# Engineering an antibody Fv against a helicase associated domain-containing protein

The target is a helicase associated domain-containing protein from Streptomycetaceae, possibly a single domain of it: MERARRRERARSSQWTTTWASNLAAARQYAERGGHLDVPRSHVETIDGTAHTLGIFIANQRARRAGLAPERVAELTALGMRWG

The starting Fv, numbered sequentially along each chain, is: VH: QVQLQQSDAELVKPGASVKISCKASGYTFTSYRMHWVKQKPEQGLEWIGYITPYDGSTKYNEKFKGKATLTADKSSSTAYMQLNSLTSEDSAVYFCKMNQGQYWGQGTTLTVSS VL: DIVMTQSQKFMSTSLGNRVSVTCKASQNVESFLAWFQQKPGQSPKTLIYSANRRPSGVPDRFTGSGSGTDFTLTINNVQSEDLAEYFCQQGNSGLYTFGGGTKLEIK

Modelled complex:
């Protein structure tokens, strides 16, 4: 019971914030850098919280065909290069 | 083609407020932050802050907190900067700028004269 | 705040020469540095972003180099239309500061 509740809270928290927080990191990077050609090792920090943005961007580019159209649109608007 | 069209020059008295506009076209207004920059002759450029039109969030240079208020109207693709309690130190040219894509507005000259 | 220093306020050169404009940051700004050109009575124009990237339409005689704290804008084969003031800007932490500018005069 207690273990199941902890997993559910962790899963719910990660789901509701992961895309939004990664998108915010991508937006901040694009703002400062003028592009989303992010080195794979790059970490972007927002208000003291580290985001592995390079890995995030690489994963979305590799899995473009499986992304929801809304997510493709959000990244494209920030200057994501898909090819 | 991206264009940032700013409102006309203003001549105002000390103590007044002014609201400068920056109308964006040629891109998705809600996708990018809009920055504001102050330029005084011989004093160079100062960053005032930015607004994120998507959600209206702002970030300010500490020097301009209380002086400047940034807003955006998504329906008209227009960003605004209100400057309060004007003094002669606020006389300058003010630019809006979109860092993504490297576009600047044409500038709005503000003259504060007693 | 990160202070951006352009130690040369004025430079003078001749057509065809190479000039280098320098910019020093008080703290590491990685590669998040831009160079702007401003001609009298005009808005600034971006020449370089991300330290060494050139926007479409900017001549390749403008090059940027450096990372961390020391940055250089190099103008090769200086042309008469390069009469302008040149500013650097950092944006590493999402708080932006500008250098004081370097005015280039062409004899």
């Amino acid at each position: 019971m207690e273990r199941a509740r902890r997993r559910e809270r962790a899963r719910s928290s990660q789901w509701t914030t992961t895309w939004a927080s990664n998108l915010a990191a991508a937006r901040q990077y694009a703002e400062r850098g003028g592009h989303l050609d992010v080195p794979r090792s790059h970490v972007e920090t927002i208000d003291g919280t580290a985001h592995t943005l390079g890995i995030f961007i690489a994963n979305q580019r590799a899995r473009r065909a499986g992304l929801a159209p809304e997510r493709v649109a959000e990244l494209t608007a920030l200057g994501m290069r898909w090819g | 083609q991206v264009q940032l069209q700013q409102s006309d020059a203003e001549l105002v008295k000390p103590g007044a407020s002014v609201k400068i506009s920056c109308k964006a076209s040629g891109y998705t207004f809600t996708s990018y932050r809009m920055h504001w920059v102050k330029q005084k002759p011989e004093q160079g450029l100062e960053w005032i802050g930015y607004i994120t039109p998507y959600d209206g969030s702002t970030k300010y240079n500490e020097k301009f907190k209380g002086k400047a208020t940034l807003t955006a109207d998504k329906s008209s693709s227009t960003a605004y900067m209100q400057l309060n309690s004007l003094t002669s130190e606020d006389s300058a040219v003010y630019f809006c700028k979109m860092n993504q894509g490297q576009y600047w507005g044409q500038g709005t000259t503000l003259t504060v004269s007693s | 705040d990160i202070v951006m220093t352009q130690s040369q306020k004025f430079m003078s050169t001749s057509l065809g020469n190479r000039v280098s404009v320098t910019c020093k940051a008080s703290q590491n700004v990685e590669s998040f540095l831009a160079w702007f050109q401003q001609k009298p009575g005009q808005s600034p124009k971006t020449l370089i972003y991300s330290a060494n990237r050139r926007p479409s339409g900017v001549p390749d005689r403008f090059t940027g180099s450096g990372s961390g704290t020391d940055f250089t804008l190099t103008i090769n084969n200086v042309q008469s239309e390069d009469l302008a003031e040149y500013f650097c800007q950092q944006g590493n932490s999402g708080l932006y500061t500008f250098g004081g500018g370097t005015k280039l005069e062409i004899k």

Every structure here is predicted, and every outcome is computed from those structures rather than measured.

## The heavy-chain loops and light CDR-L3

The first mutant changes heavy serine 31 to glutamate in CDR-H1, heavy threonine 52 to serine in CDR-H2 and light asparagine 92 to glutamate in CDR-L3. It scores below the starting design, which remains the parent sequence, the best design so far. Neither Fv can be placed reliably on the target, so contacts cannot show whether the added negative charge is responsible.

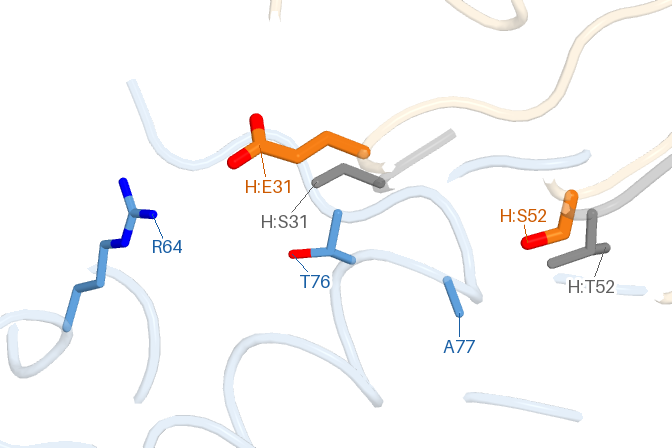
Heavy serine 31 to glutamate and threonine 52 to serine near target Arg64, Thr76 and Ala77 (blue), with the old binder laid onto the new pose, old side chains gray and new ones orange. Only one of the repeated predictions is pictured each time, with dashes for its possible hydrogen bonds; the text counts only contacts that most of the models share.

The next mutant combines heavy glutamine 100 to tyrosine in CDR-H3, light arginine 53 to serine in CDR-L2 and light asparagine 92 to glutamine. The set is predicted to weaken binding and is dropped. It adds an aromatic ring and removes a positive charge, but the binding mode is still too uncertain to explain the loss.

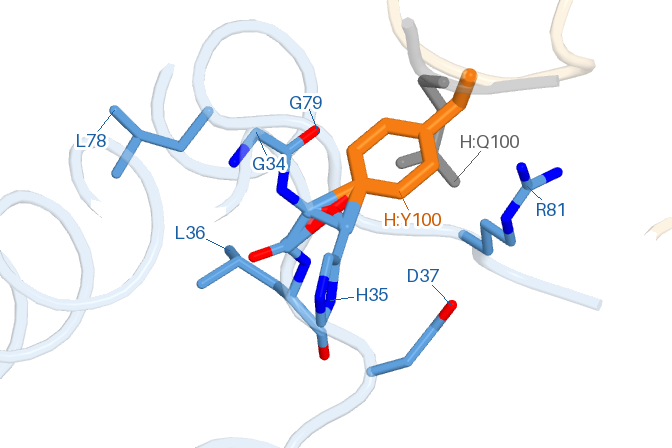
Heavy glutamine 100 to tyrosine near target His35, Asp37 and Arg81, with the old binder superimposed on the new pose.

Changing only heavy glutamine 100 to serine also scores below the parent sequence. Serine is polar like glutamine but has less reach; without a dependable pose, no particular contact can be blamed. Glutamine stays.

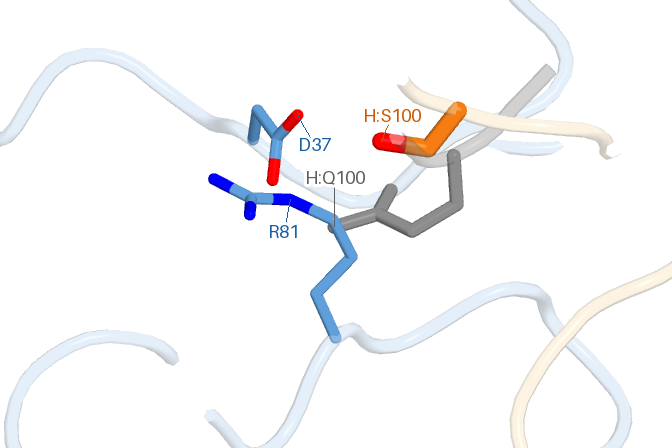
Heavy glutamine 100 to serine near target Asp37 and Arg81, with the old binder superimposed on the new pose.

## Light CDR-L3 and CDR-L1

Light glycine 91 to serine, in CDR-L3, is predicted to strengthen binding. The Fv now takes a well-defined pose, in which light Ser91 rests against target Arg32 and hydrogen-bonds to its backbone. Glycine has no side chain and is unusually flexible, so serine may both supply an anchor and steady the loop. This mutant becomes the parent sequence.

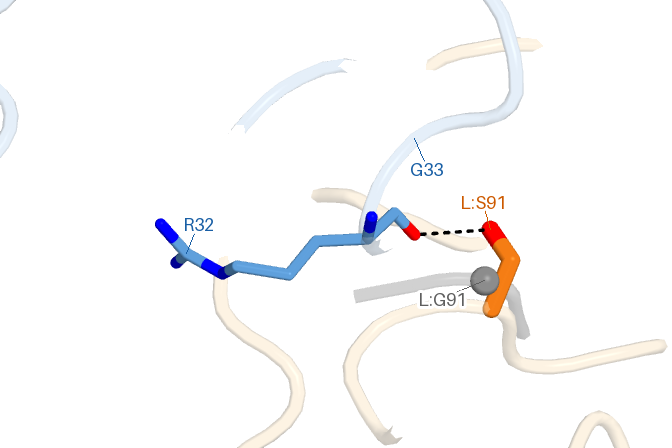
Light glycine 91 to serine beside target Arg32 and Gly33, with the old binder superimposed on the new pose.

In CDR-L1, light phenylalanine 32 to tryptophan scores below the new parent sequence and is not kept. The phenylalanine ring lies against target Tyr29, Arg32 and Gly33, whereas the mutant has no reliable pose. At this stage the interface may be too marginal to adjust to a larger ring.

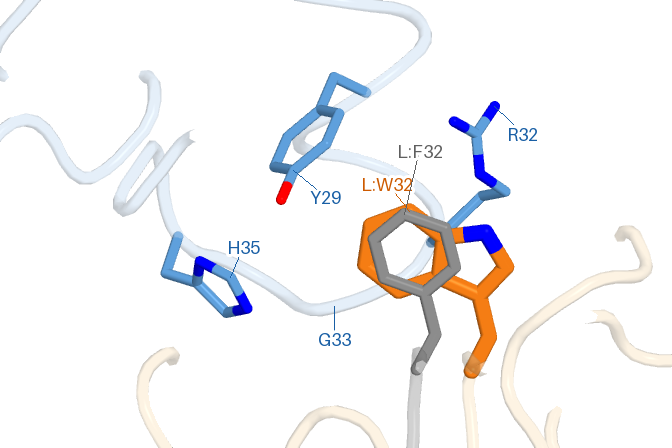
Light phenylalanine 32 to tryptophan among target Tyr29, Arg32, Gly33 and His35.

## The heavy chain and the target helices

One mutant joins heavy tyrosine 32 to glycine and heavy arginine 33 to phenylalanine, both in CDR-H1, with heavy glutamine 102 to glycine in CDR-H3. It scores far above the parent sequence, and all three substitutions are carried forward.

Heavy Arg33 lies against target Glu31, and the phenylalanine extends this contact to target Ala30. Heavy Tyr32 only grazes target Thr76 and Gly79, and its replacement makes no consistent contact in this model; nor does either residue at heavy position 102. A flat nonpolar ring may suit this helix surface better than arginine, despite the nearby negative charge, and removing the tyrosine may let the loop approach more closely. Because the substitutions arrive together, none can take the credit alone.

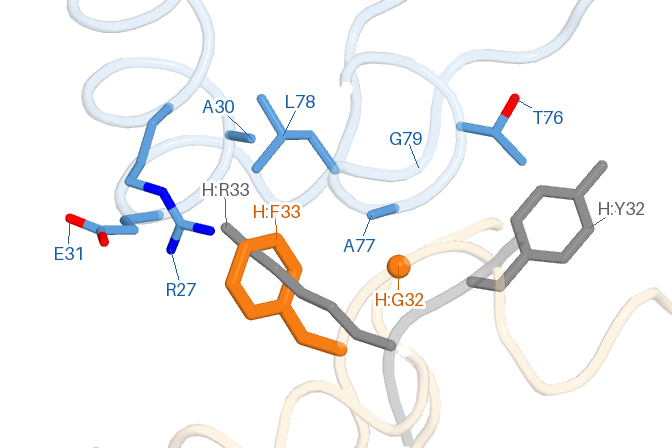
Heavy arginine 33 to phenylalanine and tyrosine 32 to glycine near target Ala30, Glu31 and Thr76 through Gly79.

Heavy glutamine 100 to lysine scores about level with the parent sequence. Glutamine brushes target Gly34, and lysine adds only glancing contact with target Gly79 and Met80, with no salt bridge for its charge. Elsewhere, heavy Ser31 settles against target Thr76 and heavy Tyr54 against target Ala73, without net benefit. The parent sequence is retained.

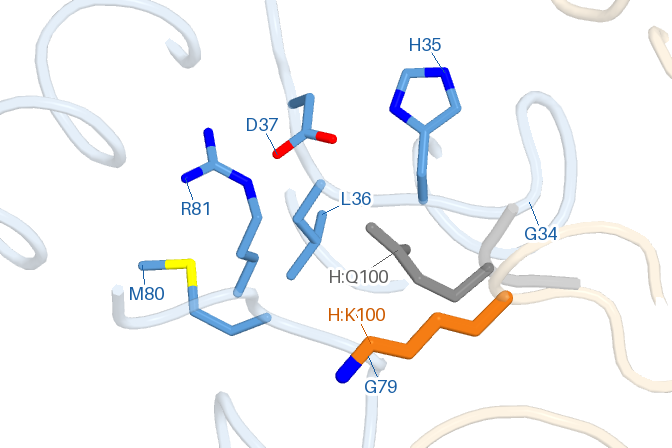
Heavy glutamine 100 to lysine near target Gly34, Gly79 and Met80.

With heavy threonine 52 changed to leucine, the mutant scores above the parent sequence and replaces it. Threonine makes no lasting contact, while leucine just reaches target Arg27, Ala77 and Leu78. Its neighbours also engage target Arg27, heavy Asp55 through a salt bridge and heavy Ser57 through a hydrogen bond. Since leucine's own contacts are faint, part of the gain may come from how it positions CDR-H2.

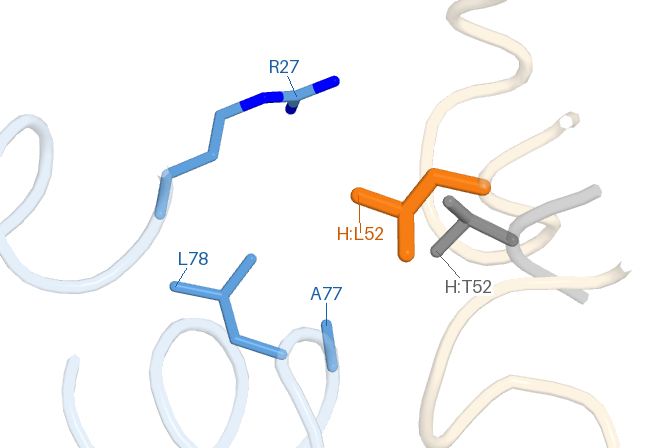
Heavy threonine 52 to leucine beside target Arg27, Ala77 and Leu78.

## CDR-H2, CDR-L1 and the edge of CDR-H1

Heavy leucine 52 to phenylalanine is next combined with two CDR-L1 substitutions, light glutamate 30 to leucine and light phenylalanine 32 to alanine. Predicted binding is essentially unchanged, and the parent sequence stands.

Heavy Phe52 sits more fully against target Arg27, Ala77 and Leu78. Heavy Phe33 and Tyr50 also reach that arginine, and heavy Tyr54 meets target Glu74. However, light Ala32 is too short to cover target Tyr29 and Gly33, and target Arg32 loses its salt bridge to light Glu30 and its hydrogen bond to light Asn92. Gains on one chain plausibly cancel losses on the other.

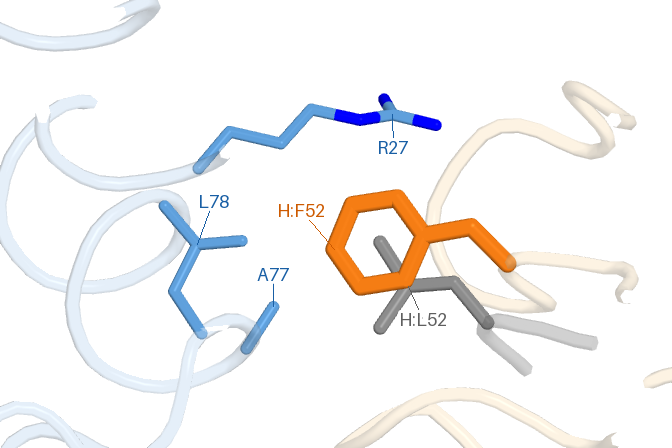
Heavy leucine 52 to phenylalanine beside target Arg27, Ala77 and Leu78.

Light phenylalanine 32 to tryptophan, made in the current parent sequence, scores about the same as that sequence and is not adopted. The larger ring keeps the contacts of phenylalanine and adds target His35. Salt bridges form from heavy Lys59 to target Glu31 and from light Arg53 to target Asp37, the latter replacing a hydrogen bond to the backbone. Meanwhile, light Glu30 and Asn92 lose their bonds to target Arg32. A substitution that was costly earlier is now tolerated, perhaps because the altered heavy chain holds the pose.

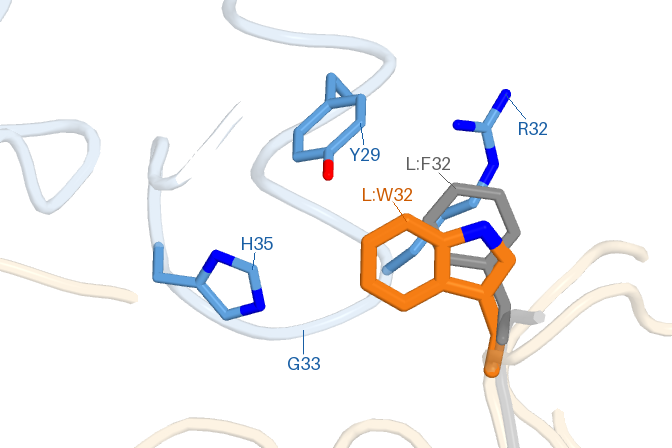
Light phenylalanine 32 to tryptophan with target Tyr29, Arg32, Gly33 and His35.

Heavy threonine 28 to aspartate, in CDR-H1, makes no appreciable difference to predicted binding. Threonine has no regular partner on the target, and aspartate merely skims target Thr76, which suggests a position on the rim of the interface. Threonine is kept.

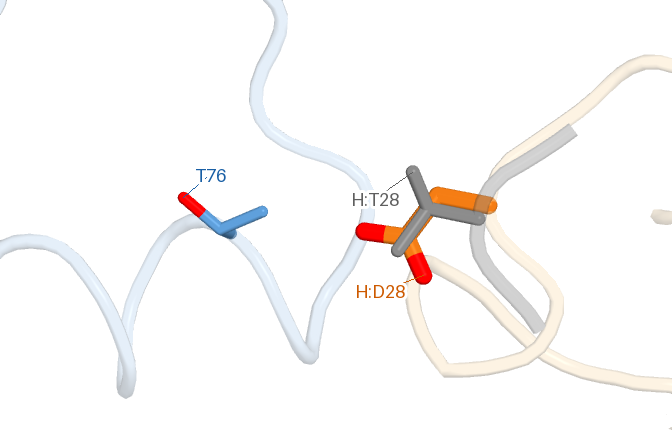
Heavy threonine 28 to aspartate near target Thr76.

A mutant carrying heavy threonine 30 to tryptophan in CDR-H1, heavy tyrosine 54 to threonine in CDR-H2 and light glutamate 30 to glutamine scores below the parent sequence and is set aside. Despite its size, the tryptophan only brushes target Thr76 and Ala77, as threonine does. Heavy Thr54 keeps contact with target Ala77 but loses Ala73, and light Gln30 offers target Arg32 a hydrogen bond in place of a salt bridge. Either loss could matter. New backbone hydrogen bonds, from heavy Gln100 to target Gly34 and from light Asn92 to target Arg32, apparently do not compensate.

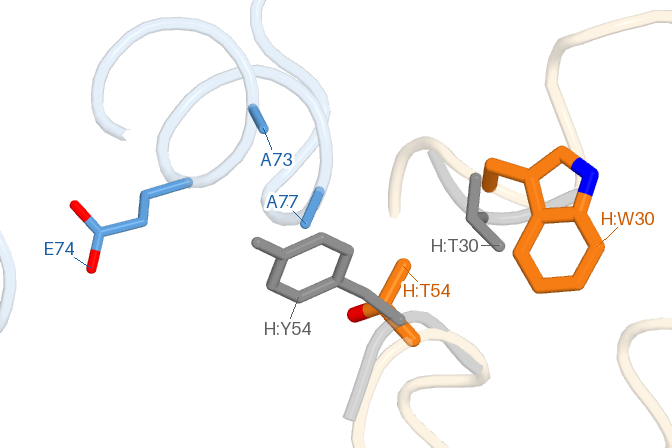
Heavy tyrosine 54 to threonine and threonine 30 to tryptophan near target Ala73, Glu74 and Ala77.

## The loops around target Arg32 and Ala77

Together, heavy serine 31 to alanine, heavy leucine 52 to threonine and light serine 91 to glycine are predicted to weaken binding greatly. Removing the serine hydroxyls costs the hydrogen bonds from heavy Ser31 to the backbone of target Thr76 and from light Ser91 to that of target Arg32. Heavy Ala31 lies against target Ala77 instead, and heavy Thr52 has no stable contact.

The pose also shifts. Heavy Gly32 loses the backbone hydrogen bond it makes to target Ala77 in the parent sequence, and heavy Phe33 leaves target Ala30 and Leu78. New contacts, including those of heavy His35 and Asn99 with target Glu31, seem a poor exchange. The mutant is discarded.

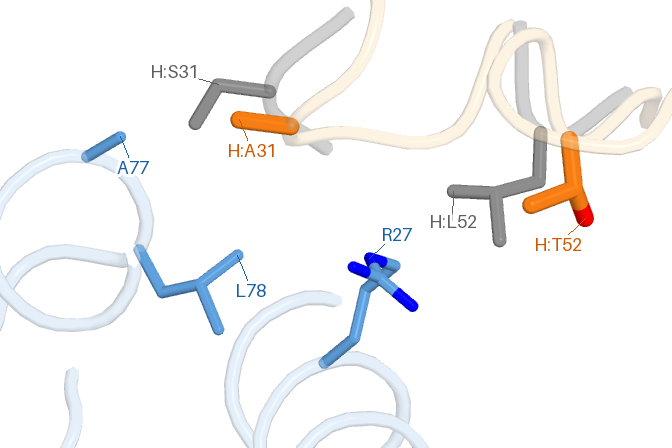
Heavy serine 31 to alanine and leucine 52 to threonine near target Arg27, Ala77 and Leu78, with the old binder superimposed on the new pose.

Another mutant has heavy leucine 52 to valine, light phenylalanine 32 to tryptophan and light serine 91 to glycine. It scores far below the parent sequence, which is retained. Valine rests on target Ala77 and tryptophan preserves the ring's contacts, but target Arg32 loses its bonds to light Ser91, Glu30 and Asn92. Heavy Ser31 also loses its hydrogen bond, while gains elsewhere include a salt bridge from heavy Lys59 to target Glu31. As tryptophan alone is neutral in this background, suspicion falls on the glycine, the valine or the combination.

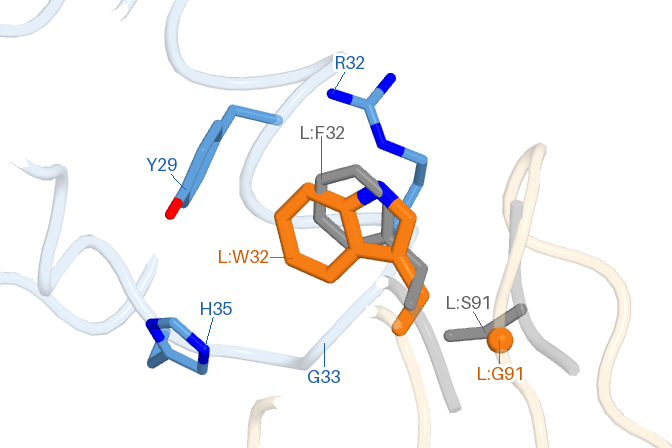
Light phenylalanine 32 to tryptophan and serine 91 to glycine near target Tyr29, Arg32, Gly33 and His35.

Combining heavy threonine 28 to aspartate, light phenylalanine 32 to tryptophan and light asparagine 92 to valine gives a mutant that scores on a par with the parent sequence and does not replace it. The aspartate finds no steady partner, and the tryptophan covers target Tyr29 and Arg32 but not Gly33. Light Val92 hydrogen-bonds to target Arg32 through its own backbone, which may explain why the asparagine side chain can be spared. The light Glu30 salt bridge goes, as do the contacts of light Tyr49 and Ser50 with target His35. In apparent compensation, heavy Lys59 pairs with target Glu31 and heavy Tyr54 reaches target Glu74.

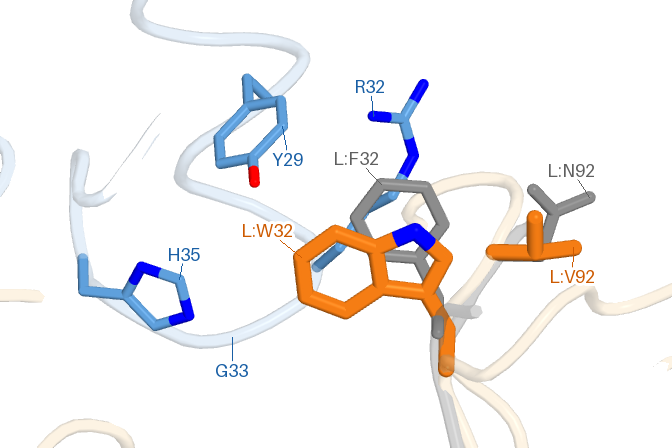
Light phenylalanine 32 to tryptophan and asparagine 92 to valine near target Tyr29, Arg32, Gly33 and His35.

Heavy glycine 32 to tyrosine, heavy leucine 52 to threonine and light serine 91 to glycine each restore a starting residue. The mutant scores far below the parent sequence and is rejected. Heavy Tyr32 only grazes target Ala77 and Arg81, where glycine bonds backbone to backbone with that alanine. Light Gly91 loses the hydrogen bond to target Arg32, and heavy Ser31 the one to target Thr76, although heavy Thr52 gains one to target Arg27. Heavy Phe33 and Gly102 are still present, so they are not enough to sustain the predicted binding.

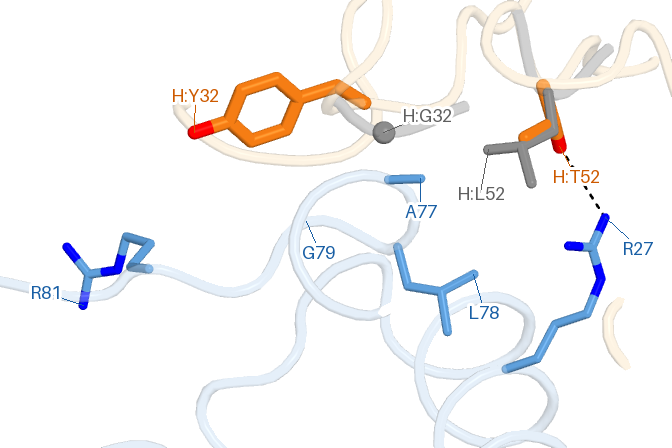
Heavy glycine 32 to tyrosine and leucine 52 to threonine near target Arg27, Ala77 and Arg81.

## The interface as a whole

The best design carries heavy Gly32, Phe33, Leu52 and Gly102 together with light Ser91. It scores far above the starting design, and its interface is predicted with confidence.

Its sequence is: VH: QVQLQQSDAELVKPGASVKISCKASGYTFTSGFMHWVKQKPEQGLEWIGYILPYDGSTKYNEKFKGKATLTADKSSSTAYMQLNSLTSEDSAVYFCKMNQGGYWGQGTTLTVSS VL: DIVMTQSQKFMSTSLGNRVSVTCKASQNVESFLAWFQQKPGQSPKTLIYSANRRPSGVPDRFTGSGSGTDFTLTINNVQSEDLAEYFCQQSNSGLYTFGGGTKLEIK

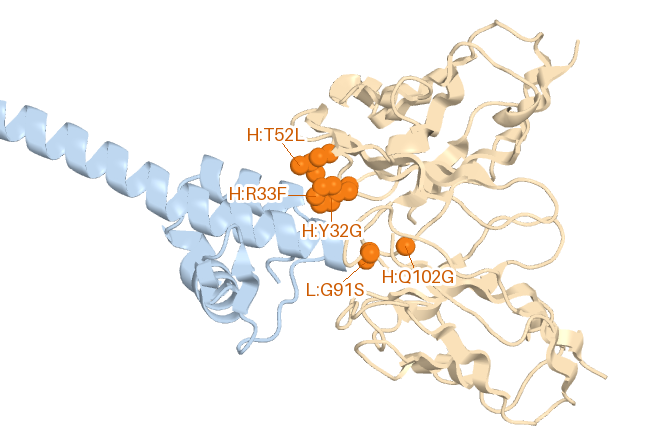
The final complex, with the target pale blue, the binder pale orange and the side chains that differ from the start as orange spheres.

On the light chain, the predictions favor surrounding target Arg32. The clearest preference is for serine at position 91, where a small polar residue can bond to the target backbone. Light Glu30 supplies an opposite charge, Phe32 an aromatic surface and Asn92 a hydrogen bond, though each can be replaced when other contacts are gained. Nearby, light Tyr49 and Ser50 meet target His35, while light Arg53 and Tyr96 bond to the backbones of target Asp37 and Glu31, respectively.

On the heavy chain, the predictions favor a close fit to the helices: Ser31 and Gly32 bond to the backbone at target Thr76 and Ala77, and the ring of heavy Phe33 covers target Ala30, Glu31 and Leu78. Leucine is preferred to threonine at heavy position 52, with heavy Asp55 and Ser57 engaging target Arg27. Heavy Tyr50 meets target Glu31, heavy Tyr54 spans target Ala73 and Ala77, and heavy Asn99 lies against target Gly34.

Added charge at heavy position 28 or 100 and a larger ring at light position 32 bring no predicted gain. The combinations most worth avoiding pair glycine at light position 91 with a smaller, beta-branched residue at heavy position 52, features shared by all the mutants with the largest predicted losses.